# Fitting a minibinder to a Fis family transcriptional regulator

An exposed β-strand poses a double chemical problem. Its backbone needs hydrogen-bond partners in precise register, while the nonpolar side chains around it need covering by groups that fit without disturbing that register. The target here, a Fis family transcriptional regulator from Alphaproteobacteria (possibly a single domain of it), presented such a strand beside a group of helices.

Target sequence: MADNKHKGSSLDSFLEGEGLLVEFQGKAIKEVIAYQLGEAMKERGLSKRKLAELMHTSRTQVDRVLDPNDGNVTLETLQRAAAIVGRKVQLELV

Starting minibinder, 63 residues: SLAEELRRAAERGVRGTLVPAETRPENPFAVDVSPFEHLTVPEAVRALLEIGRRLARELAAAQ

Co-folded model of the target and the binder:
Amino acid sequence: MADNKHKGSSLDSFLEGEGLLVEFQGKAIKEVIAYQLGEAMKERGLSKRKLAELMHTSRTQVDRVLDPNDGNVTLETLQRAAAIVGRKVQLELV
Amino acid sequence: SLAEELRRAAERGVRGTLVPAETRPENPFAVDVSPFEHLTVPEAVRALLEIGRRLARELAAAQ
């Protein structure tokens, strides 16, 4: 019933459904990456201040990178942080 | 079929994680994030879902 309700519907209706998926999965992915960065920093004895220095960015930006609830960080910034701990961001369809 | 696998993967969505920098992905649907570097994570998820669904439709039409 719900699938048939949207079958043949406008592209806008379809995109609304994907918008909810995007929000949920975007938050989940950022939480995972922020957690993994924090753990990798602990393993290396790397402080937030030192990470900011190595990234050539502000402590505020590092706080955003490491905040699992902040989704306003670009992949470029996450990749820069990841590279410092010997990692990279990998996205995939599952 | 590959088209059906891709369609199901696009329905389940996008997963993301940190991996060792030299990692070669085992999943054929893993993507190079370079084209999406200027996007936030939610924006990149949206782009990947749109691309994945389009590719699934194209592969199904070719089979």

All structures and binding effects described here were predicted by computer, and none was measured.

In the starting model, the binder's strand and the long loop after it both hydrogen-bonded to the target's C-terminal strand, while the binder's second helix lay against the target's helical surface. Each mutant was made from, and compared with, the working design, meaning the best binder so far. All substitutions were in the binder, and target residues are identified as such.

## Leucine in place of Ala9, proline in place of Val14, isoleucine in place of Val41

Predicted affinity decreased. Ile41, in the second helix, added contacts with target Lys30 and Leu78, but Leu9, in the first, lost alanine's contacts with target Leu93 and Val94. Pro14 gave up a backbone hydrogen bond to target Gln25, and neighbouring Gly13 lost its bond to target Val94. Proline restricts the backbone and lacks an amide hydrogen, so it may have distorted the start of the strand.

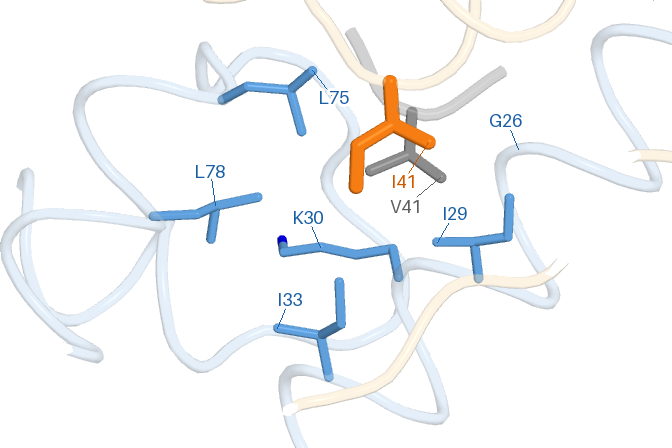
Isoleucine (orange) in place of Val41 (gray), with target residues including Ile29, Lys30 and Leu78 in blue. These views use one predicted model apiece and draw its polar contacts as dashes; some don't hold up in repeat predictions, and the text doesn't count them.

## Glutamine in place of Val14, aspartate in place of Ala30

This mutant was inferior by the score. Gln14 touched target Leu93, whereas valine had met target Ile29 and hydrogen-bonded through its backbone to target Gln25. In the loop, Asp30 exchanged alanine's contact with target Gln90 for a position near target Glu92, where the two negative charges probably repelled each other.

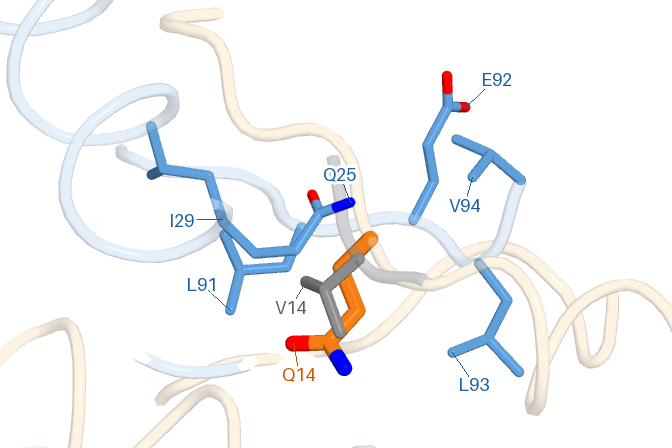
Glutamine in place of Val14, with target Gln25, Ile29 and Leu93.

## Lysine in place of Val19, glycine in place of Ala30, lysine in place of Leu48

The modelled interface deteriorated. Lys19 kept its backbone bond to target Lys88 but no longer packed against it, and Gly30 lost the contact with target Gln90. Lys48, in the second helix, left target Leu91 for target Glu92 and Leu93. Stripping nonpolar cover from the target's strand was a plausible cost.

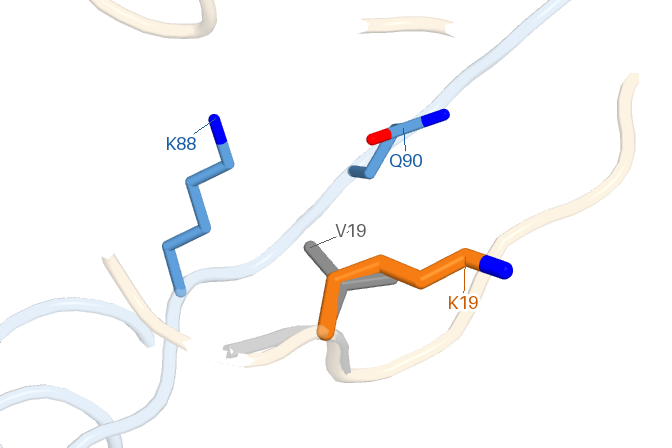
Lysine in place of Val19, with target Lys88 and Gln90.

## Serine in place of Thr17, isoleucine in place of Val41

Predicted affinity increased, and this mutant became the working design. Ser17 preserved the backbone pairing with target Gln90 but lost threonine's hydrogen bond to target Gln36. Ile41 retained valine's contacts with target Gly26 and Ile29 and, with one more carbon, reached target Lys30 and Leu78. Fuller packing between the target's helices may have helped, though neither substitution was tested alone.

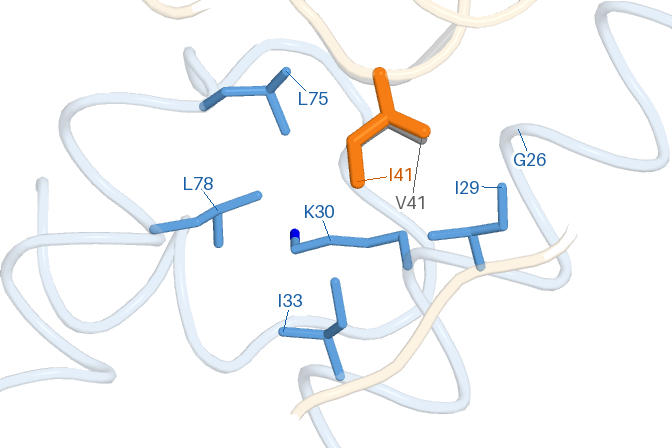
Isoleucine in place of Val41, with target Gly26, Ile29, Lys30 and Leu78.

## Serine in place of Asn27, valine in place of Ile41

The pair was predicted to be harmful. Asn27, in the loop, had hydrogen-bonded to target Glu92 and the backbone of target Leu93, whereas the shorter serine only grazed the glutamate. Val41 surrendered the contacts with target Lys30 and Leu78. Either loss could have contributed.

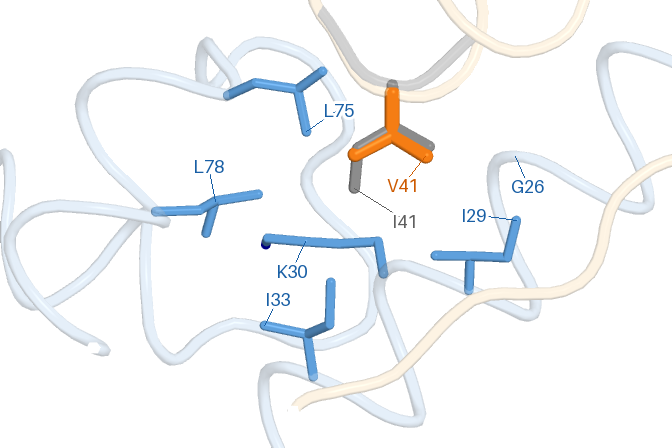
Valine in place of Ile41, with target Ile29, Lys30 and Leu78.

## Leucine in place of Glu37, arginine in place of Leu49

This mutant was expected to be a stronger binder, and both substitutions were kept. The binder's Leu37 maintained the loop's backbone bond to target Glu76 and added contact with target Leu75, while removing a negative charge from beside that glutamate. Leu49 had hardly reached the target, but Arg49 formed a salt bridge with target Glu18. Both changes plausibly suited the acidic character of these patches.

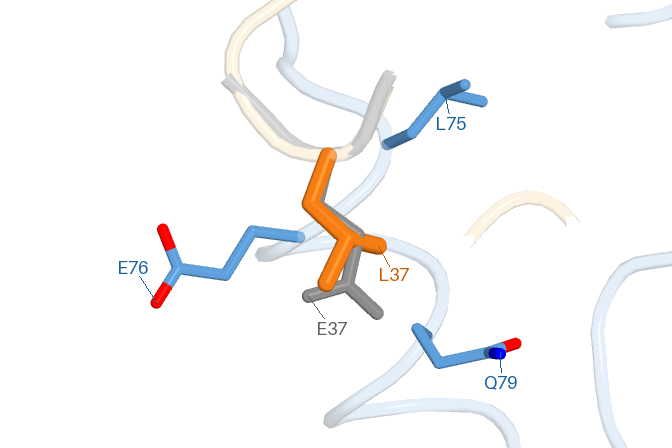
Leucine in place of Glu37, with target Leu75, Glu76 and Gln79.

## Threonine in place of Val31, methionine in place of Gly52

The result was inferior by the score. Thr31 made the same backbone bond to target Leu91 as valine, and Met52, in the second helix, settled against target Leu93, which glycine had scarcely met. Elsewhere, Ala9 lost target Val94 and Asn27 lost its hold on target Glu92. The added bulk may have displaced neighbours around the target's C-terminus.

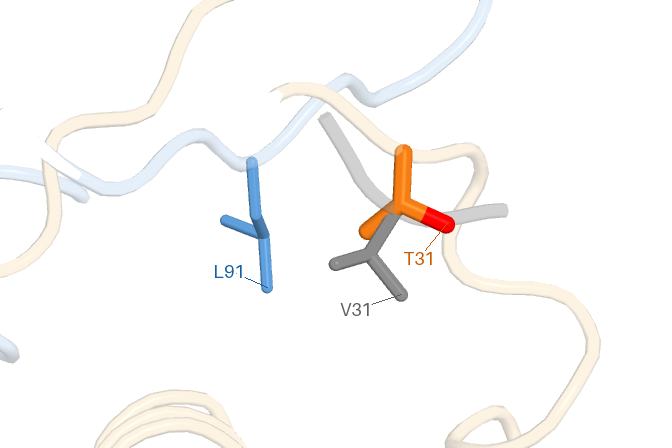
Threonine in place of Val31, with target Leu91.

## Serine in place of Pro20, glutamine in place of Ala44

Predicted affinity decreased sharply. Ser20, like proline, only skimmed the target at the end of the binder's strand. Gln44, in the second helix, pressed against target Leu75 and Leu91, where alanine had made little contact. A polar amide wedged between leucines could have been costly, as could the loss of proline's rigidity.

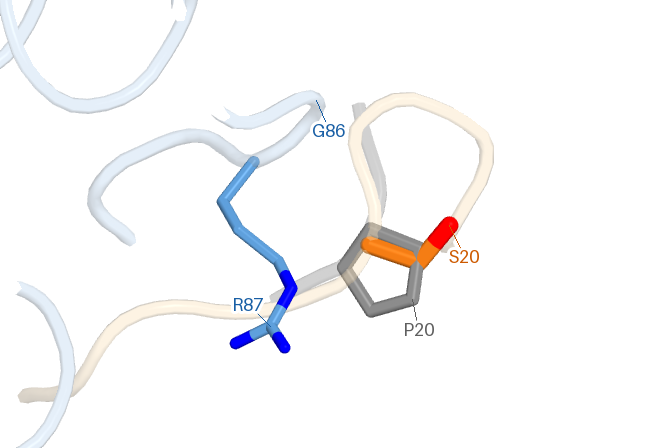
Serine in place of Pro20, with target Gly86 and Arg87.

## Valine in place of Ala30, glutamate in place of Arg46, phenylalanine in place of Leu48

Together these were predicted to be harmful. Val30 gained contacts with target Gln90 and Glu92, while Glu46 and Phe48 kept their predecessors' partners, target Val22 and Leu91 respectively. Val14 lost target Ile29, and Asn27 lost its bond to target Leu93. Glu46 also reversed a charge facing an acidic target helix, which may have been unfavourable.

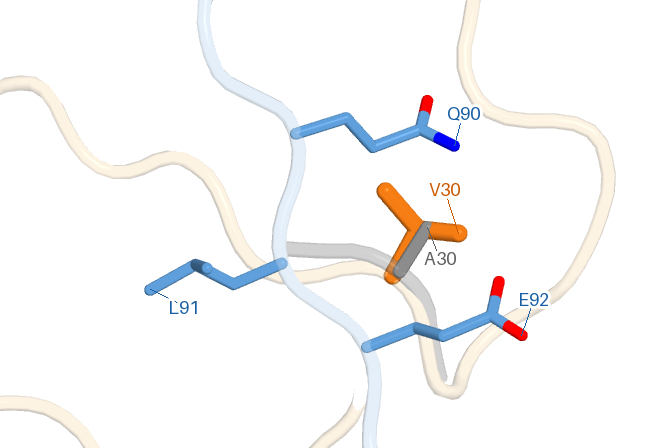
Valine in place of Ala30, with target Gln90, Leu91 and Glu92.

## Asparagine in place of Leu18, alanine in place of Val31

Predicted affinity hardly changed, and the working design stood. Leu18 had occupied a largely nonpolar pocket including target Ile33, Leu37, Ala82 and Val89. Asn18 touched only target Gln36 and Arg87, with backbone hydrogen bonds to both, and Ala31 kept the backbone bond to target Leu91. The contacts did not clearly explain why losing so much packing was tolerated.

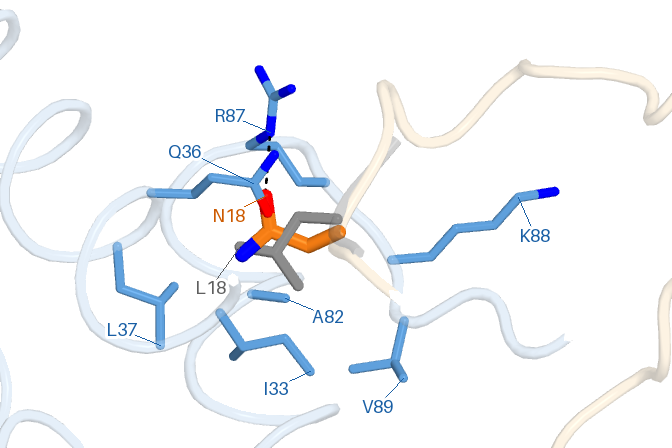
Asparagine in place of Leu18, with target Ile33, Gln36, Leu37 and Arg87.

## Methionine in place of Phe29, tryptophan in place of Phe36

These loop substitutions were expected to give a weaker binder. Met29 retained both the backbone bond and the packing with target Leu93, and Trp36 remained at the fringe of target Leu75. The cost may have been indirect, since Ala9, Val14 and Asn27 each lost packing, although other residues gained some.

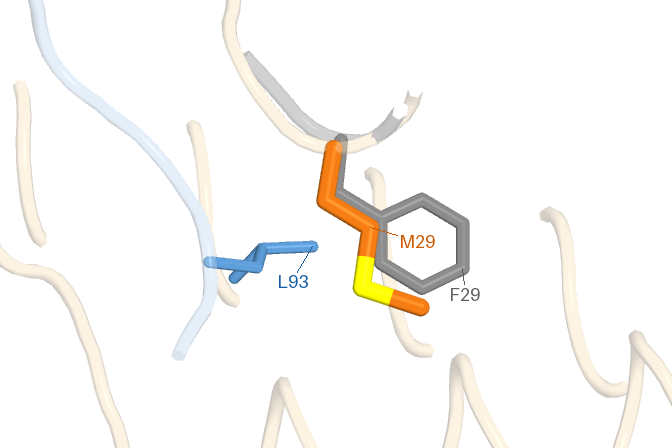
Methionine in place of Phe29, with target Leu93.

## Methionine in place of Leu18, valine in place of Ile41

The pair was predicted to be harmless but was not adopted. Flexible, nonpolar Met18 reproduced leucine's contacts except that with target Val89. Val41 again lost target Lys30 and Leu78, so either isoleucine's advantage was modest or methionine compensated for it.

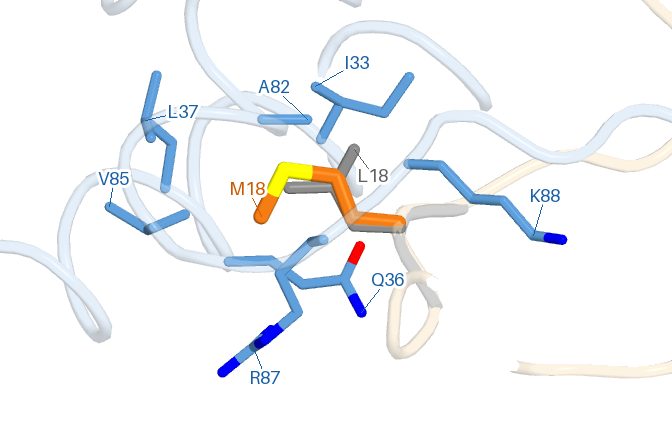
Methionine in place of Leu18, with target Ile33, Gln36, Leu37 and Ala82.

## Lysine in place of Arg15, methionine in place of Gly16, isoleucine in place of Leu18

By the score, this mutant was level with the working design, which was retained. Lys15 and Ile18 conserved the strand's existing contacts. Met16 reached target Ile29 and Leu91, which glycine had only brushed, but Val14 lost target Ile29, so the new packing may partly have replaced the old.

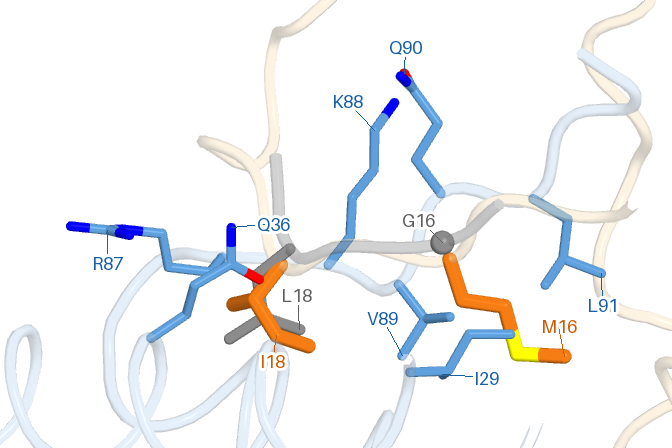
Isoleucine in place of Leu18 and methionine in place of Gly16, with target Ile29, Gln36, Val89 and Leu91.

## Tyrosine in place of Gly16, asparagine in place of Leu39

The modelled interface deteriorated greatly. Tyr16 lodged among target Ile29, Ile33, Leu75, Val89 and Leu91, while nearby Val14 lost its backbone bond to target Gln25. Asn39 kept the loop's backbone bond to target Leu75, but the binder's Leu37 lost contact with that residue. The rigid ring and its hydroxyl may have fitted this nonpolar space poorly, or asparagine may have unsettled the loop.

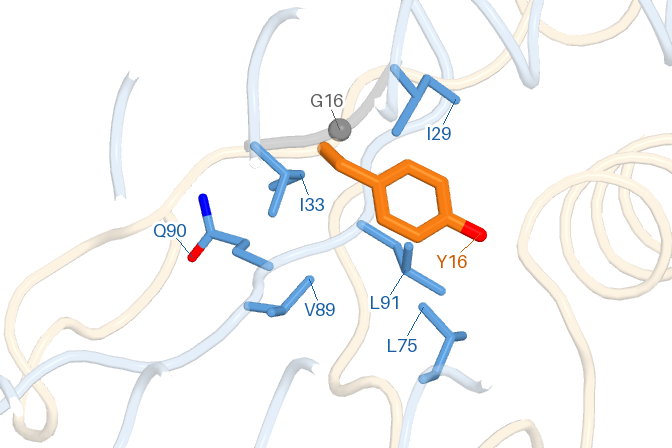
Tyrosine in place of Gly16, with target Ile29, Ile33, Leu75, Val89 and Leu91.

## Tyrosine in place of Gly13, isoleucine in place of Val33

Predicted affinity stayed about the same, and neither substitution was kept. Tyr13, just before the strand, preserved the backbone bond to target Val94 and lay against target Gln25 and Val94. The binder's Ile33, in the loop, added target Val89. Losses nearby may have cancelled these gains, as Ala9 left target Leu93 and Val94, and Arg12 lost its bond to target Gln25.

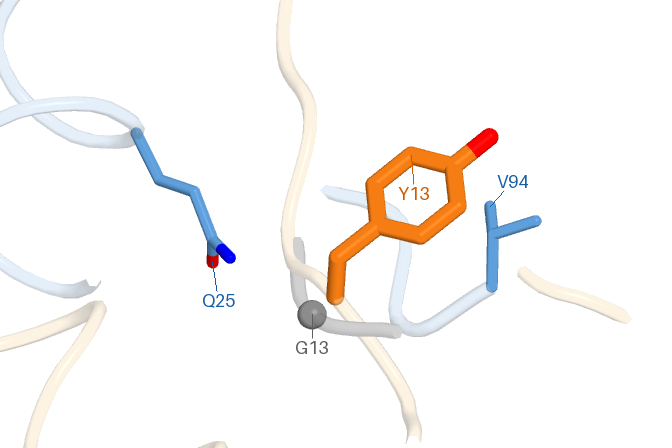
Tyrosine in place of Gly13, with target Gln25 and Val94.

## Valine in place of Ala30, threonine in place of Val31, phenylalanine in place of Leu48

This mutant was superior by the score and became the working design. Val30 covered target Gln90 and Glu92, Thr31 kept the backbone bond to target Leu91, and Phe48 spread beyond that leucine to target Glu92 and Leu93. Broader coverage of the strand apparently outweighed the loss of Asn27's hydrogen bonds. All three substitutions had appeared in inferior mutants, suggesting that their earlier companions, Glu46 and Met52, were liabilities, or that these three worked best together.

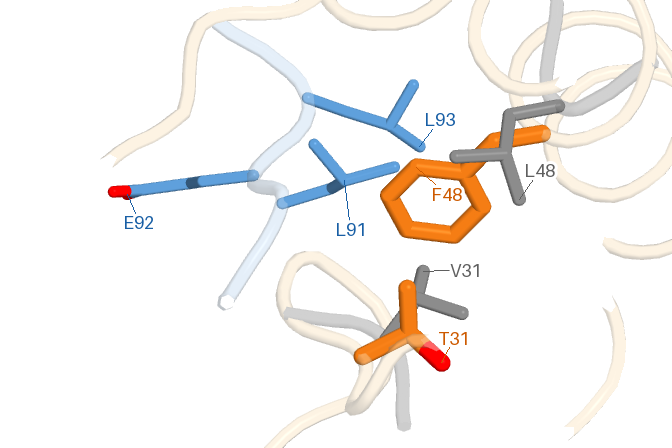
Phenylalanine in place of Leu48 and threonine in place of Val31, with target Leu91, Glu92 and Leu93.

## Leucine in place of Pro20, isoleucine in place of Val33

A far weaker binder was predicted. Unlike the peripheral proline, Leu20 entered the pocket of target Ile33, Gln36, Leu37 and Val89 that Leu18 had filled. The pose shifted, with Arg15 now pairing with target Val94 and Ser17 with target Glu92, a slip of two residues. The binder's Ile33 lost target Leu75 and Leu91. Since that isoleucine had been tolerated before, Leu20 was the likelier cause.

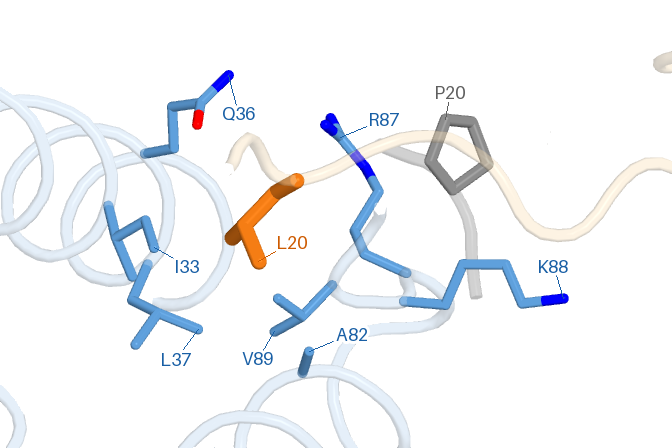
Leucine in place of Pro20, with the old binder laid onto the new pose beside target Ile33, Gln36, Leu37 and Val89.

## Threonine in place of Ser17, glycine in place of His38

The modelled interface was about as good as before, so the working design remained. Thr17 restored the hydrogen bond to target Gln36, and Gly38, like histidine, had only glancing contact with target Thr74. Either small hydroxyl side chain seemed acceptable at position 17, where both preserved the backbone pairing with target Gln90.

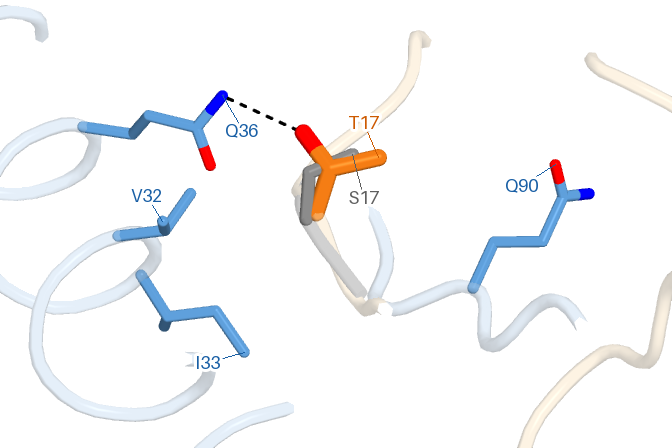
Threonine in place of Ser17, with target Val32, Ile33, Gln36 and Gln90.

## Glutamate in place of Pro20, tryptophan in place of Glu22

These substitutions were predicted to be harmless, without a gain to carry forward. Glu20 formed a salt bridge with target Arg87, while loop position 22 still made no lasting contact. An exposed ion pair competes with water and may have added little. Proline was evidently dispensable here, which cast more suspicion on Gln44 in the earlier Ser20 mutant.

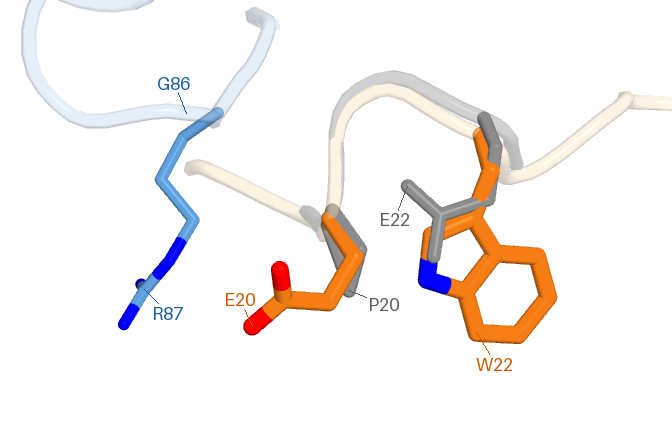
Glutamate in place of Pro20 and tryptophan in place of Glu22, with target Gly86 and Arg87.

## The resulting design and what this target wants

The best design carried Ser17, Val30, Thr31, Leu37, Ile41, Phe48 and Arg49. It was far superior to the start by the score, and its interface was predicted with confidence.

Final sequence: SLAEELRRAAERGVRGSLVPAETRPENPFVTDVSPFLHLTIPEAVRAFREIGRRLARELAAAQ

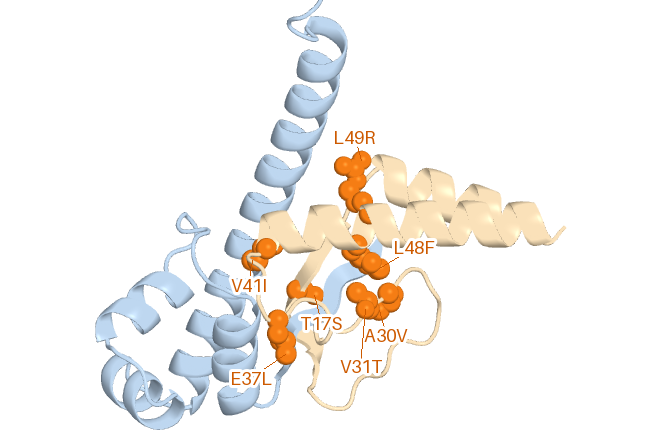
The whole final complex, with the target pale blue, the binder pale orange and side chains that differ from the start as orange spheres.

The predictions favoured a framework of backbone hydrogen bonds held in register. Binder positions 13, 15, 17, 19 and 21 paired along one edge of the target's strand and its flanks, 29 and 31 along the other, and 37 and 39 with target Glu76 and Leu75.

Around that framework, they favoured nonpolar cover: valine at 30 and phenylalanine at 48 over the strand (together with threonine at 31), leucine at 37 beside target Glu76, and isoleucine at 41 between the helices. Facing the acidic surface around target Glu18, they favoured a positive second helix, with Arg49 and Arg53 making salt bridges and Arg46 retained. Leu18 filled a nonpolar pocket, although methionine, isoleucine and even asparagine were tolerated there, and position 17 accepted serine or threonine.

Because substitutions always came in groups, individual liabilities remained inferences. The predictions disfavoured mutants with acidic residues at 30 or 46, lysines at 19 and 48, or proline or glutamine at 14. The largest predicted losses accompanied tyrosine at 16, glutamine at 44 and leucine at 20, each of which gained contacts of its own while established ones were lost elsewhere.